Interviewer: What is the target?

Designer: A thioesterase domain-containing protein from Bacillota, possibly just one domain of it. The site is a patch of strands and neighbouring loops.

Interviewer: The target sequence is: MSTLEEIKNNRIQQNRFMTYNFIELSTLEQDRAECRLTLRTESTNPYGMLHGGALYTLADCATGSAAHSDGRTYVTQNSSMSFLANIKEGTAVAVAAVVHRGRKTCLVNVNITNEATGKLLATGSFTFFCTSKE

The starting design, a 93-residue minibinder, is: SSAVEQLAQNAVYLAELLGLPDKPEKVAQLIVDLVVDSVVVKFTAEDVNEIVNQVARSMGMEGQAKDIFEVIKEKLKEEGSEIDLSDYEFKPQ

The two are predicted to dock like this:
Amino acid sequence: MSTLEEIKNNRIQQNRFMTYNFIELSTLEQDRAECRLTLRTESTNPYGMLHGGALYTLADCATGSAAHSDGRTYVTQNSSMSFLANIKEGTAVAVAAVVHRGRKTCLVNVNITNEATGKLLATGSFTFFCTSKE
Amino acid sequence: SSAVEQLAQNAVYLAELLGLPDKPEKVAQLIVDLVVDSVVVKFTAEDVNEIVNQVARSMGMEGQAKDIFEVIKEKLKEEGSEIDLSDYEFKPQ
């Protein structure tokens, strides 16, 4: 059984898309994860704000990390996001929490907030399907 | 319904992603996994029938749809699921 610290390190190493998009996995706890994205040119849309795809990737990294906290492996089954606000500077923080963990599926909610103000930027729901062999 | 369509689409996508063989046993197990874990709505026998028809059509397994349904029936009984298909007769599309 892997420790949460081992799981966190494996997520960082194996989820190269996370690091490629400048996303930091800052906290991993049982059924909870926090990811951060500090705004930078590569993550912006034409208006100088976080790209919707960057926000989606931030959410996917956080929710996927929370799902993996039980030591099993997962793929994304489906998801939805609502984009409510944005930033032109600073850091977006995604906090993901497992809502329901079934035999093969894991439902995870995520909120993305502006670190500086606490304002909600986006919210979403992700379902993951377990790929671990039984 | 929308939940039935989404579950069927998820099953087809996951079957392809995971490289599952086009065999009634494997497809049935995947559907059971998704149906049993649903927290939104308890699926009825009619819902399961429609899920099977949609999955079989999408995977080119129409001729095996009844076989898939019968395996689902057996698996749900073995798991003690609240979804009871015992007296339900499969209706192909």
């Amino acid at each position: 059984m892997s420790t949460l610290e081992e799981i966190k390190n494996n997520r960082i190493q194996q989820n190269r898309f996370m690091t490629y998009n400048f996303i930091e996995l800052s906290t991993l706890e049982q059924d909870r994860a926090e990811c951060r994205l500090t705004l930078r040119t590569e993550s912006t849309n034409p208006y100088g704000m976080l790209h919707g795809g960057a926000l989606y990737t931030l959410a996917d990294c956080a929710t996927g990390s929370a799902a993996h906290s039980d030591g099993r492996t997962y793929v994304t089954q489906n998801s939805s996001m609502s984009f409510l606000a944005n930033i032109k500077e600073g850091t977006a923080v995604a906090v993901a929490a497992v809502v329901h963990r079934g035999r093969k599926t894991c439902l995870v909610n995520v909120n993305i907030t502006n670190e500086a103000t606490g304002k909600l930027l986006a919210t979403g729901s992700f379902t993951f399907f377990c790929t671990s062999k039984e | 319904s929308s939940a039935v369509e989404q579950l069927a689409q998820n099953a087809v996508y996951l079957a392809e992603l995971l490289g599952l063989p086009d065999k009634p046993e494997k497809v049935a197990q995947l559907i059971v996994d998704l149906v049993v874990d649903s927290v939104v709505v308890k699926f009825t026998a009619e819902d399961v029938n429609e899920i099977v028809n949609q999955v079989a059509r999408s995977m080119g397994m129409e001729g095996q749809a009844k076989d898939i349904f019968e395996v689902i029936k057996e698996k749900l009984k073995e798991e003690g699921s609240e979804i009871d298909l015992s007296d339900y007769e499969f209706k192909p599309q």

How should I take your answers?

Designer: Every structure, gain and loss is a computed estimate, not a measurement. Each round mutates the binder and is compared with the parent, the best design so far.

Interviewer: Are Leu34→Ala, Asp37→Gly and Glu79→Asp likely to hurt the interaction?

Designer: Yes, the predicted loss is large. In the binder's second helix, Leu34 rests against target Phe129, while Asp37 hydrogen-bonds to the backbone of target Arg103, Lys104 and Thr105, and to the Thr105 side chain. Glu79, in helix four, forms a salt bridge with Arg103. All three get shorter, and the variant has no reliable placement, so I can't divide the blame.

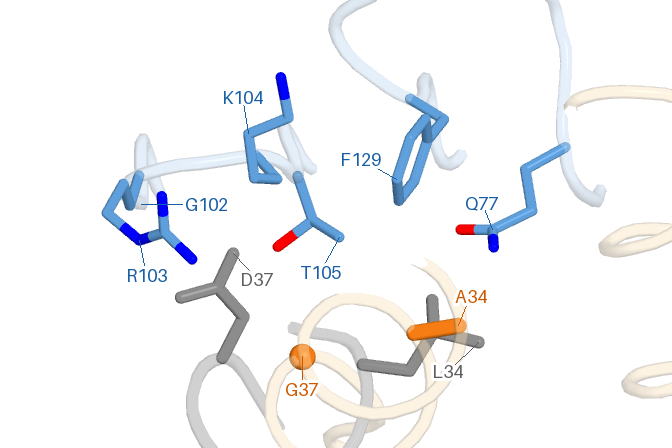
Asp37→Gly and Leu34→Ala near target Gly102 to Thr105 and Phe129, with old side chains gray, new ones orange and target residues blue. In every panel, a dashed line is a polar contact in that particular model; the text goes by what most predictions agree on, which may be fewer bonds.

Interviewer: Do Gln6→Leu and Asp37→Glu weaken or strengthen binding?

Designer: They weaken it in the prediction. Gln6, in helix one, only grazes target Asn78. Glutamate keeps Asp37's charge but adds a carbon, which may misalign the hydrogen bonds, though the variant's position is too uncertain to tell.

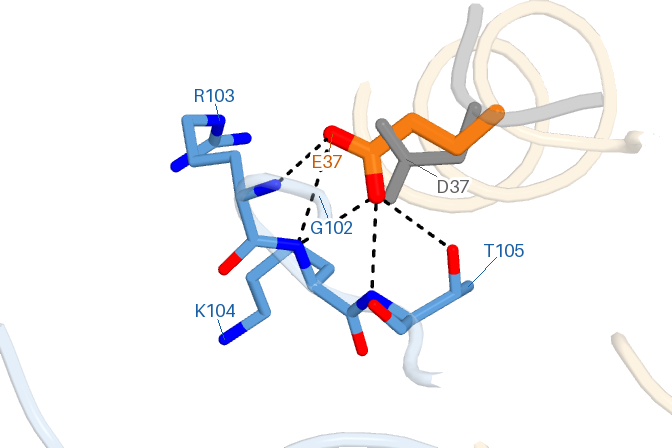
Asp37→Glu beside target Gly102, Arg103, Lys104 and Thr105.

Interviewer: Your verdict on Asn10→Lys, Leu34→Phe and Glu79→Tyr: help, hindrance or neither?

Designer: A major predicted hindrance. Asn10, in helix one, lies against target Gln77. No dependable complex emerges, but phenylalanine may crowd target Phe129, and tyrosine lacks the charge for a salt bridge.

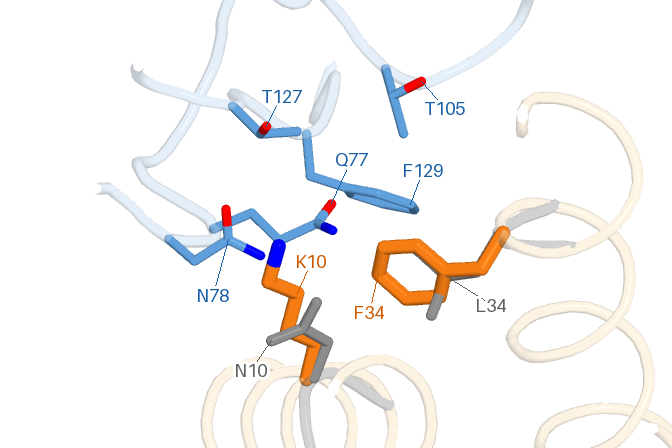
Leu34→Phe and Asn10→Lys laid onto the parent's pose, near target Gln77, Asn78 and Phe129.

Interviewer: With Leu14→Asn and Leu34→Phe, would the binder lose grip?

Designer: Yes, its modelled grip loosens, and its placement becomes uncertain. Leu14, in helix one, touches target Gln77 and Phe129. Both leucines meet that ring, so a polar replacement and a bulky one may each disturb the hydrophobic fit.

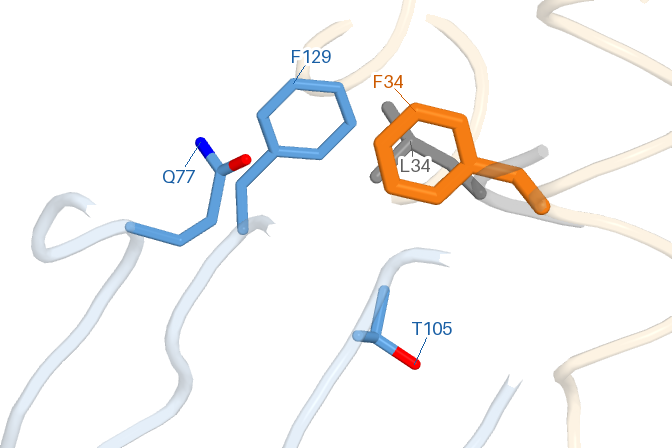
Leu34→Phe near target Gln77, Thr105 and Phe129.

Interviewer: Are Gln9→Arg, Asn10→Glu and Val40→Glu likely to hurt?

Designer: No, they should help greatly, by prediction, and this becomes the parent. Where Asn10 simply touched target Gln77, Glu10 contacts and hydrogen-bonds to both Gln77 and Asn78. A longer side chain that accepts hydrogen bonds suits these polar residues. Position 9 in helix one and position 40 in a loop make no lasting contact before or after, so Glu10 is the plausible cause, though it isn't isolated.

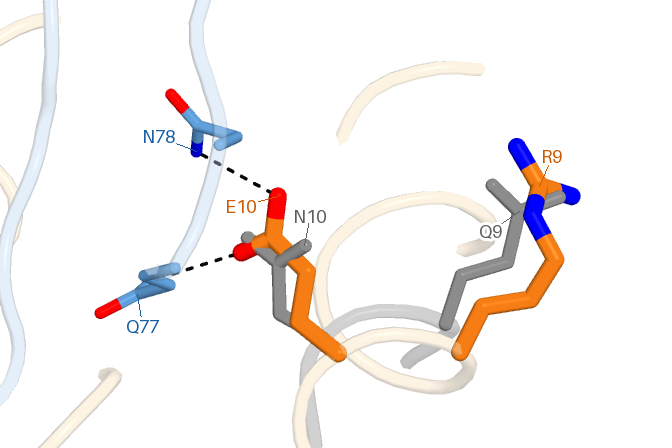
Asn10→Glu and Gln9→Arg with target Gln77 and Asn78.

Interviewer: Do Glu10→Phe and Leu14→Arg weaken or strengthen binding?

Designer: They sharply weaken predicted binding, leaving no trustworthy pose. Phenylalanine cannot make Glu10's hydrogen bonds, and arginine would put a charge where leucine covers target Phe129.

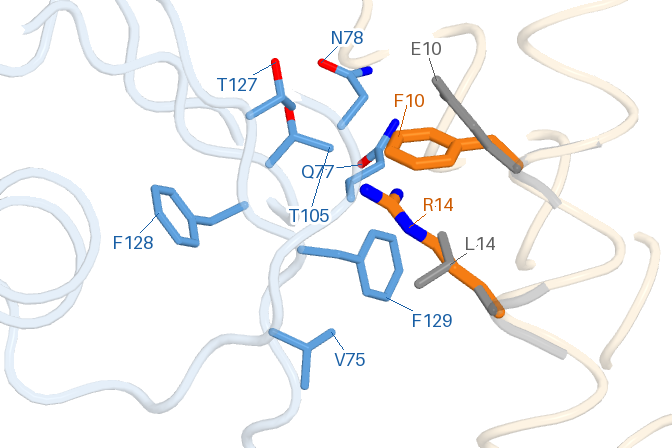
Leu14→Arg and Glu10→Phe laid onto the parent's pose, near target Gln77, Asn78 and Phe129.

Interviewer: What is your verdict on Tyr13→Gln, Asp37→Thr and Glu79→Trp?

Designer: A large hindrance, as computed, with the binder's position unresolved. Tyr13, in helix one, only brushes target Thr76. I suspect the other two more, since they remove both acids facing the target's Arg103 loop.

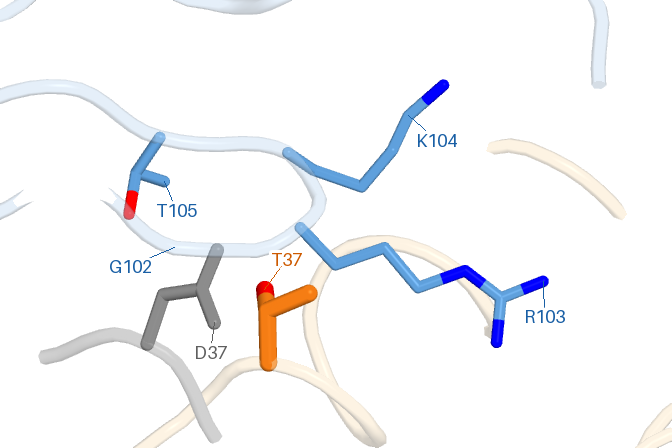
Asp37→Thr beside target Gly102, Arg103, Lys104 and Thr105.

Interviewer: Would Glu10→Lys, Leu34→Glu and Asp37→Ser cost it grip?

Designer: Yes, a great deal in the prediction, which finds no convincing arrangement. Lysine reverses the charge facing target Gln77 and Asn78, glutamate replaces a greasy contact with Phe129, and serine probably cannot reproduce Asp37's hydrogen bonds.

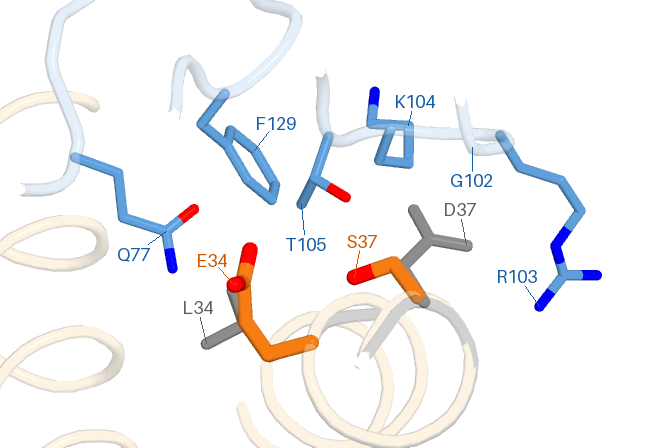
Asp37→Ser and Leu34→Glu laid onto the parent's pose, near target Gly102 to Thr105 and Phe129.

Interviewer: Are Tyr13→Thr, Asp37→Gln and Val39→Tyr likely to hurt?

Designer: Yes, badly, according to a prediction that cannot settle on a pose. Val39, in a binder loop, sits against target His100, where tyrosine may be too big. Glutamine is longer than Asp37 and uncharged, so it may fit the target loop poorly.

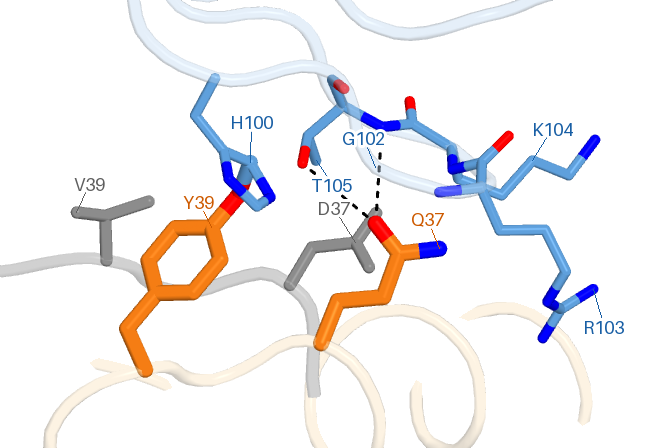
Asp37→Gln and Val39→Tyr near target His100 and Gly102 to Thr105.

Interviewer: Do Leu14→Met and Glu79→Ser weaken or strengthen binding?

Designer: Predicted binding weakens. Met14 keeps leucine's contacts with target Gln77 and Phe129 and adds Val75, but Ser79 loses the salt bridge to Arg103. That loss may outweigh the added contact.

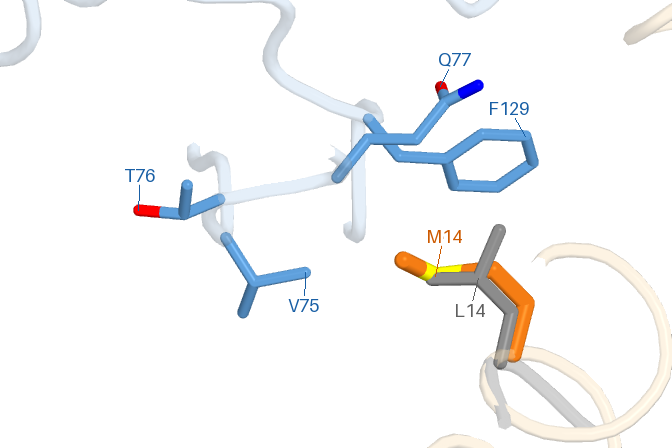
Leu14→Met among target Val75, Thr76, Gln77 and Phe129.

Interviewer: Are Val4→Ala and Leu17→Val a help, a hindrance or neither?

Designer: A predicted help, and both carry into the new parent. Both are in helix one. Position 4 has no stable target contact either way, and Val17 touches target Val75 just as leucine did. The contacts don't explain the gain.

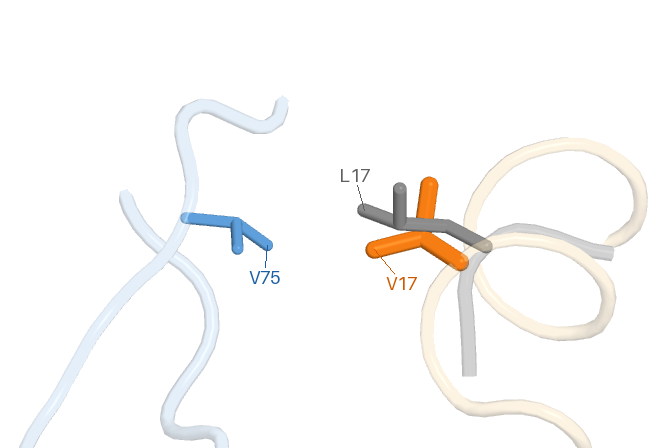
Leu17→Val beside target Val75.

Interviewer: With Leu18→Glu, Val39→Phe and Glu79→Ala, would it lose grip?

Designer: Yes, its computed grip loosens greatly. Leu18, in helix one, touches target Phe129 and Thr131; glutamate keeps only Phe129, a poor partner for a charge. Ala79 drops the salt bridge, and binder Asp33 loses contact with Phe129. Phe39 reaches target Leu107 as well as His100, but that doesn't rescue the combination.

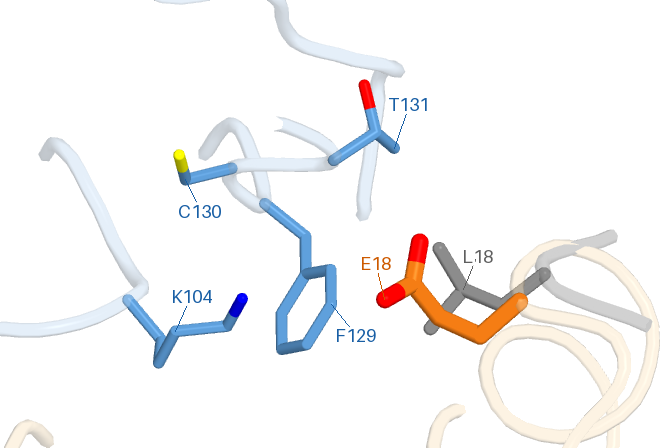
Leu18→Glu near target Lys104, Phe129, Cys130 and Thr131.

Interviewer: Are Leu30→Ile and Glu79→Gln likely to hurt?

Designer: Yes, they are predicted to. Ile30, in helix two, still meets target Phe129, whereas Gln79 no longer holds Arg103. Glutamine is about glutamate's size, which suggests the charge matters, although isoleucine's different branching could contribute.

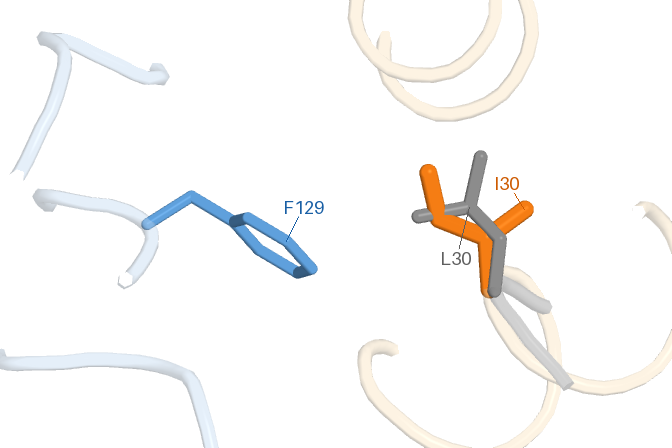
Leu30→Ile beside target Phe129.

Interviewer: Do Leu18→His and Val36→Gln weaken or strengthen binding?

Designer: They weaken it greatly in the model. Position 36, in helix two, just skims target Arg103 either way. His18 keeps target Thr131 but leaves Phe129, while binder Val17 loses Val75 and Asp33 loses Phe129. I infer that leucine helps seat this whole hydrophobic patch.

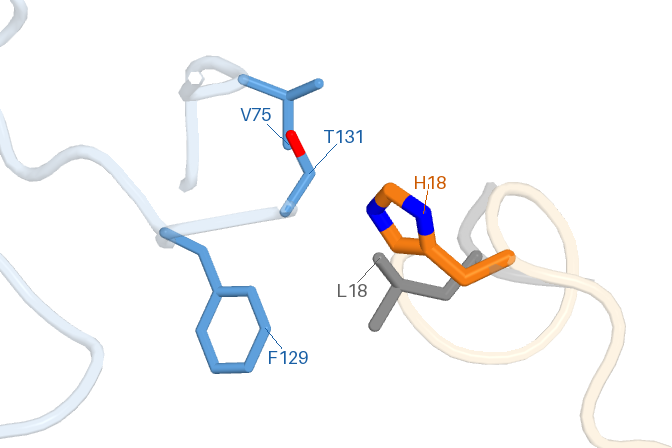
Leu18→His near target Val75, Phe129 and Thr131.

Interviewer: And your verdict on Leu7→Met and Asp33→Tyr?

Designer: A help in the prediction, so this becomes the parent. Position 7, in helix one, stays without a firm target contact. Asp33, in helix two, has a salt bridge with target Arg103 and touches Lys104 and Phe129. Tyr33 gives up the bridge but lies against all three, and binder Glu40 now meets target Leu107. A broad ring plausibly suits Phe129 and the long aliphatic stems of arginine and lysine, though Met7 may share the credit.

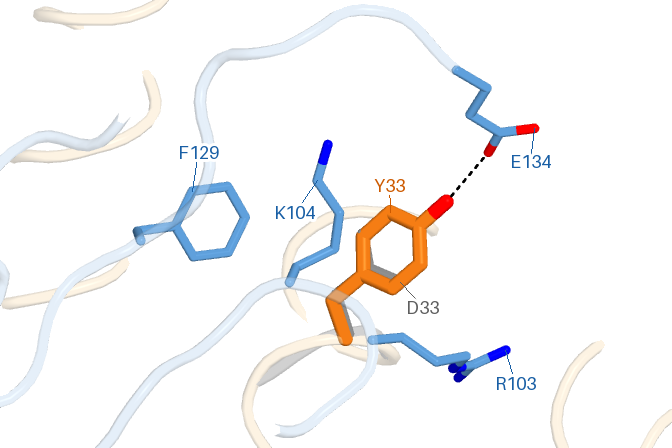
Asp33→Tyr among target Arg103, Lys104, Phe129 and Glu134.

Interviewer: Would Asp37→Ser and Val39→Ile loosen its grip?

Designer: Yes, severely, as modelled, with no credible placement. Isoleucine adds just one carbon beside target His100, so I suspect the loss of Asp37's hydrogen bonds more.

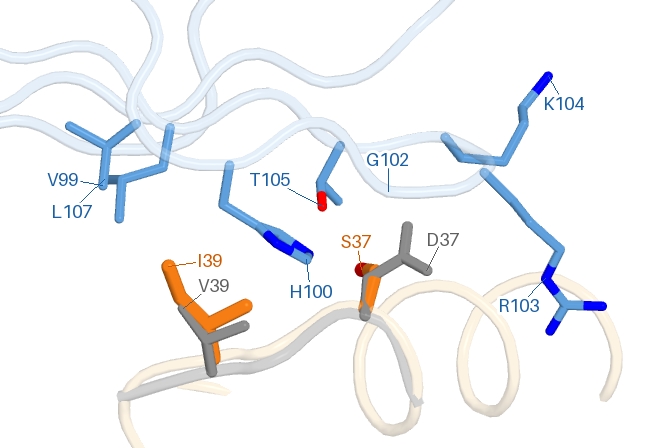
Asp37→Ser and Val39→Ile laid onto the parent's pose, near target His100, Gly102 to Thr105 and Leu107.

Interviewer: Are Val39→Ala and Glu79→Leu likely to hurt?

Designer: Yes, the expected loss is large and the pose uncertain. Alanine offers target His100 less surface, and leucine cannot pair with Arg103's charge.

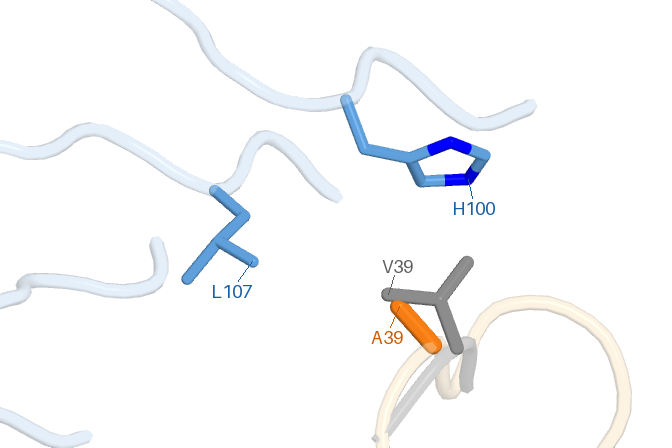
Val39→Ala laid onto the parent's pose, near target His100 and Leu107.

Interviewer: Which design comes out best?

Designer: The one carrying Val4→Ala, Leu7→Met, Gln9→Arg, Asn10→Glu, Leu17→Val, Asp33→Tyr and Val40→Glu. It is predicted to bind far better than the start, with a confidently modelled interface.

Its sequence is: SSAAEQMAREAVYLAEVLGLPDKPEKVAQLIVYLVVDSVEVKFTAEDVNEIVNQVARSMGMEGQAKDIFEVIKEKLKEEGSEIDLSDYEFKPQ

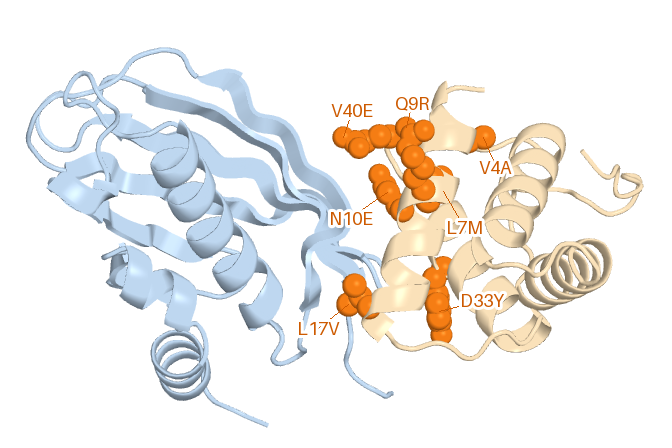
The final complex, with the target pale blue, the binder pale orange and side chains that differ from the start as orange spheres.

Interviewer: So what does this target want from a binder?

Designer: The predictions favor a hydrophobic centre with polar anchors around it. Binder leucines 14, 18, 30 and 34 surround target Phe129, joined by Tyr33, which also covers Arg103 and Lys104. Valines 17 and 39 meet target Val75 and His100, and Glu40 touches Leu107. The favored anchors are Glu10 for target Gln77 and Asn78, the short acid Asp37 for the backbone of Arg103 to Thr105, and Glu79 for Arg103's charge.

They argue against polar or charged replacements for the leucines, extra bulk at 34, and changing Val39 or those anchors. Even conservative swaps at 37 and 79 appear only in losing variants. Since mutations always come in groups, each single preference remains an inference.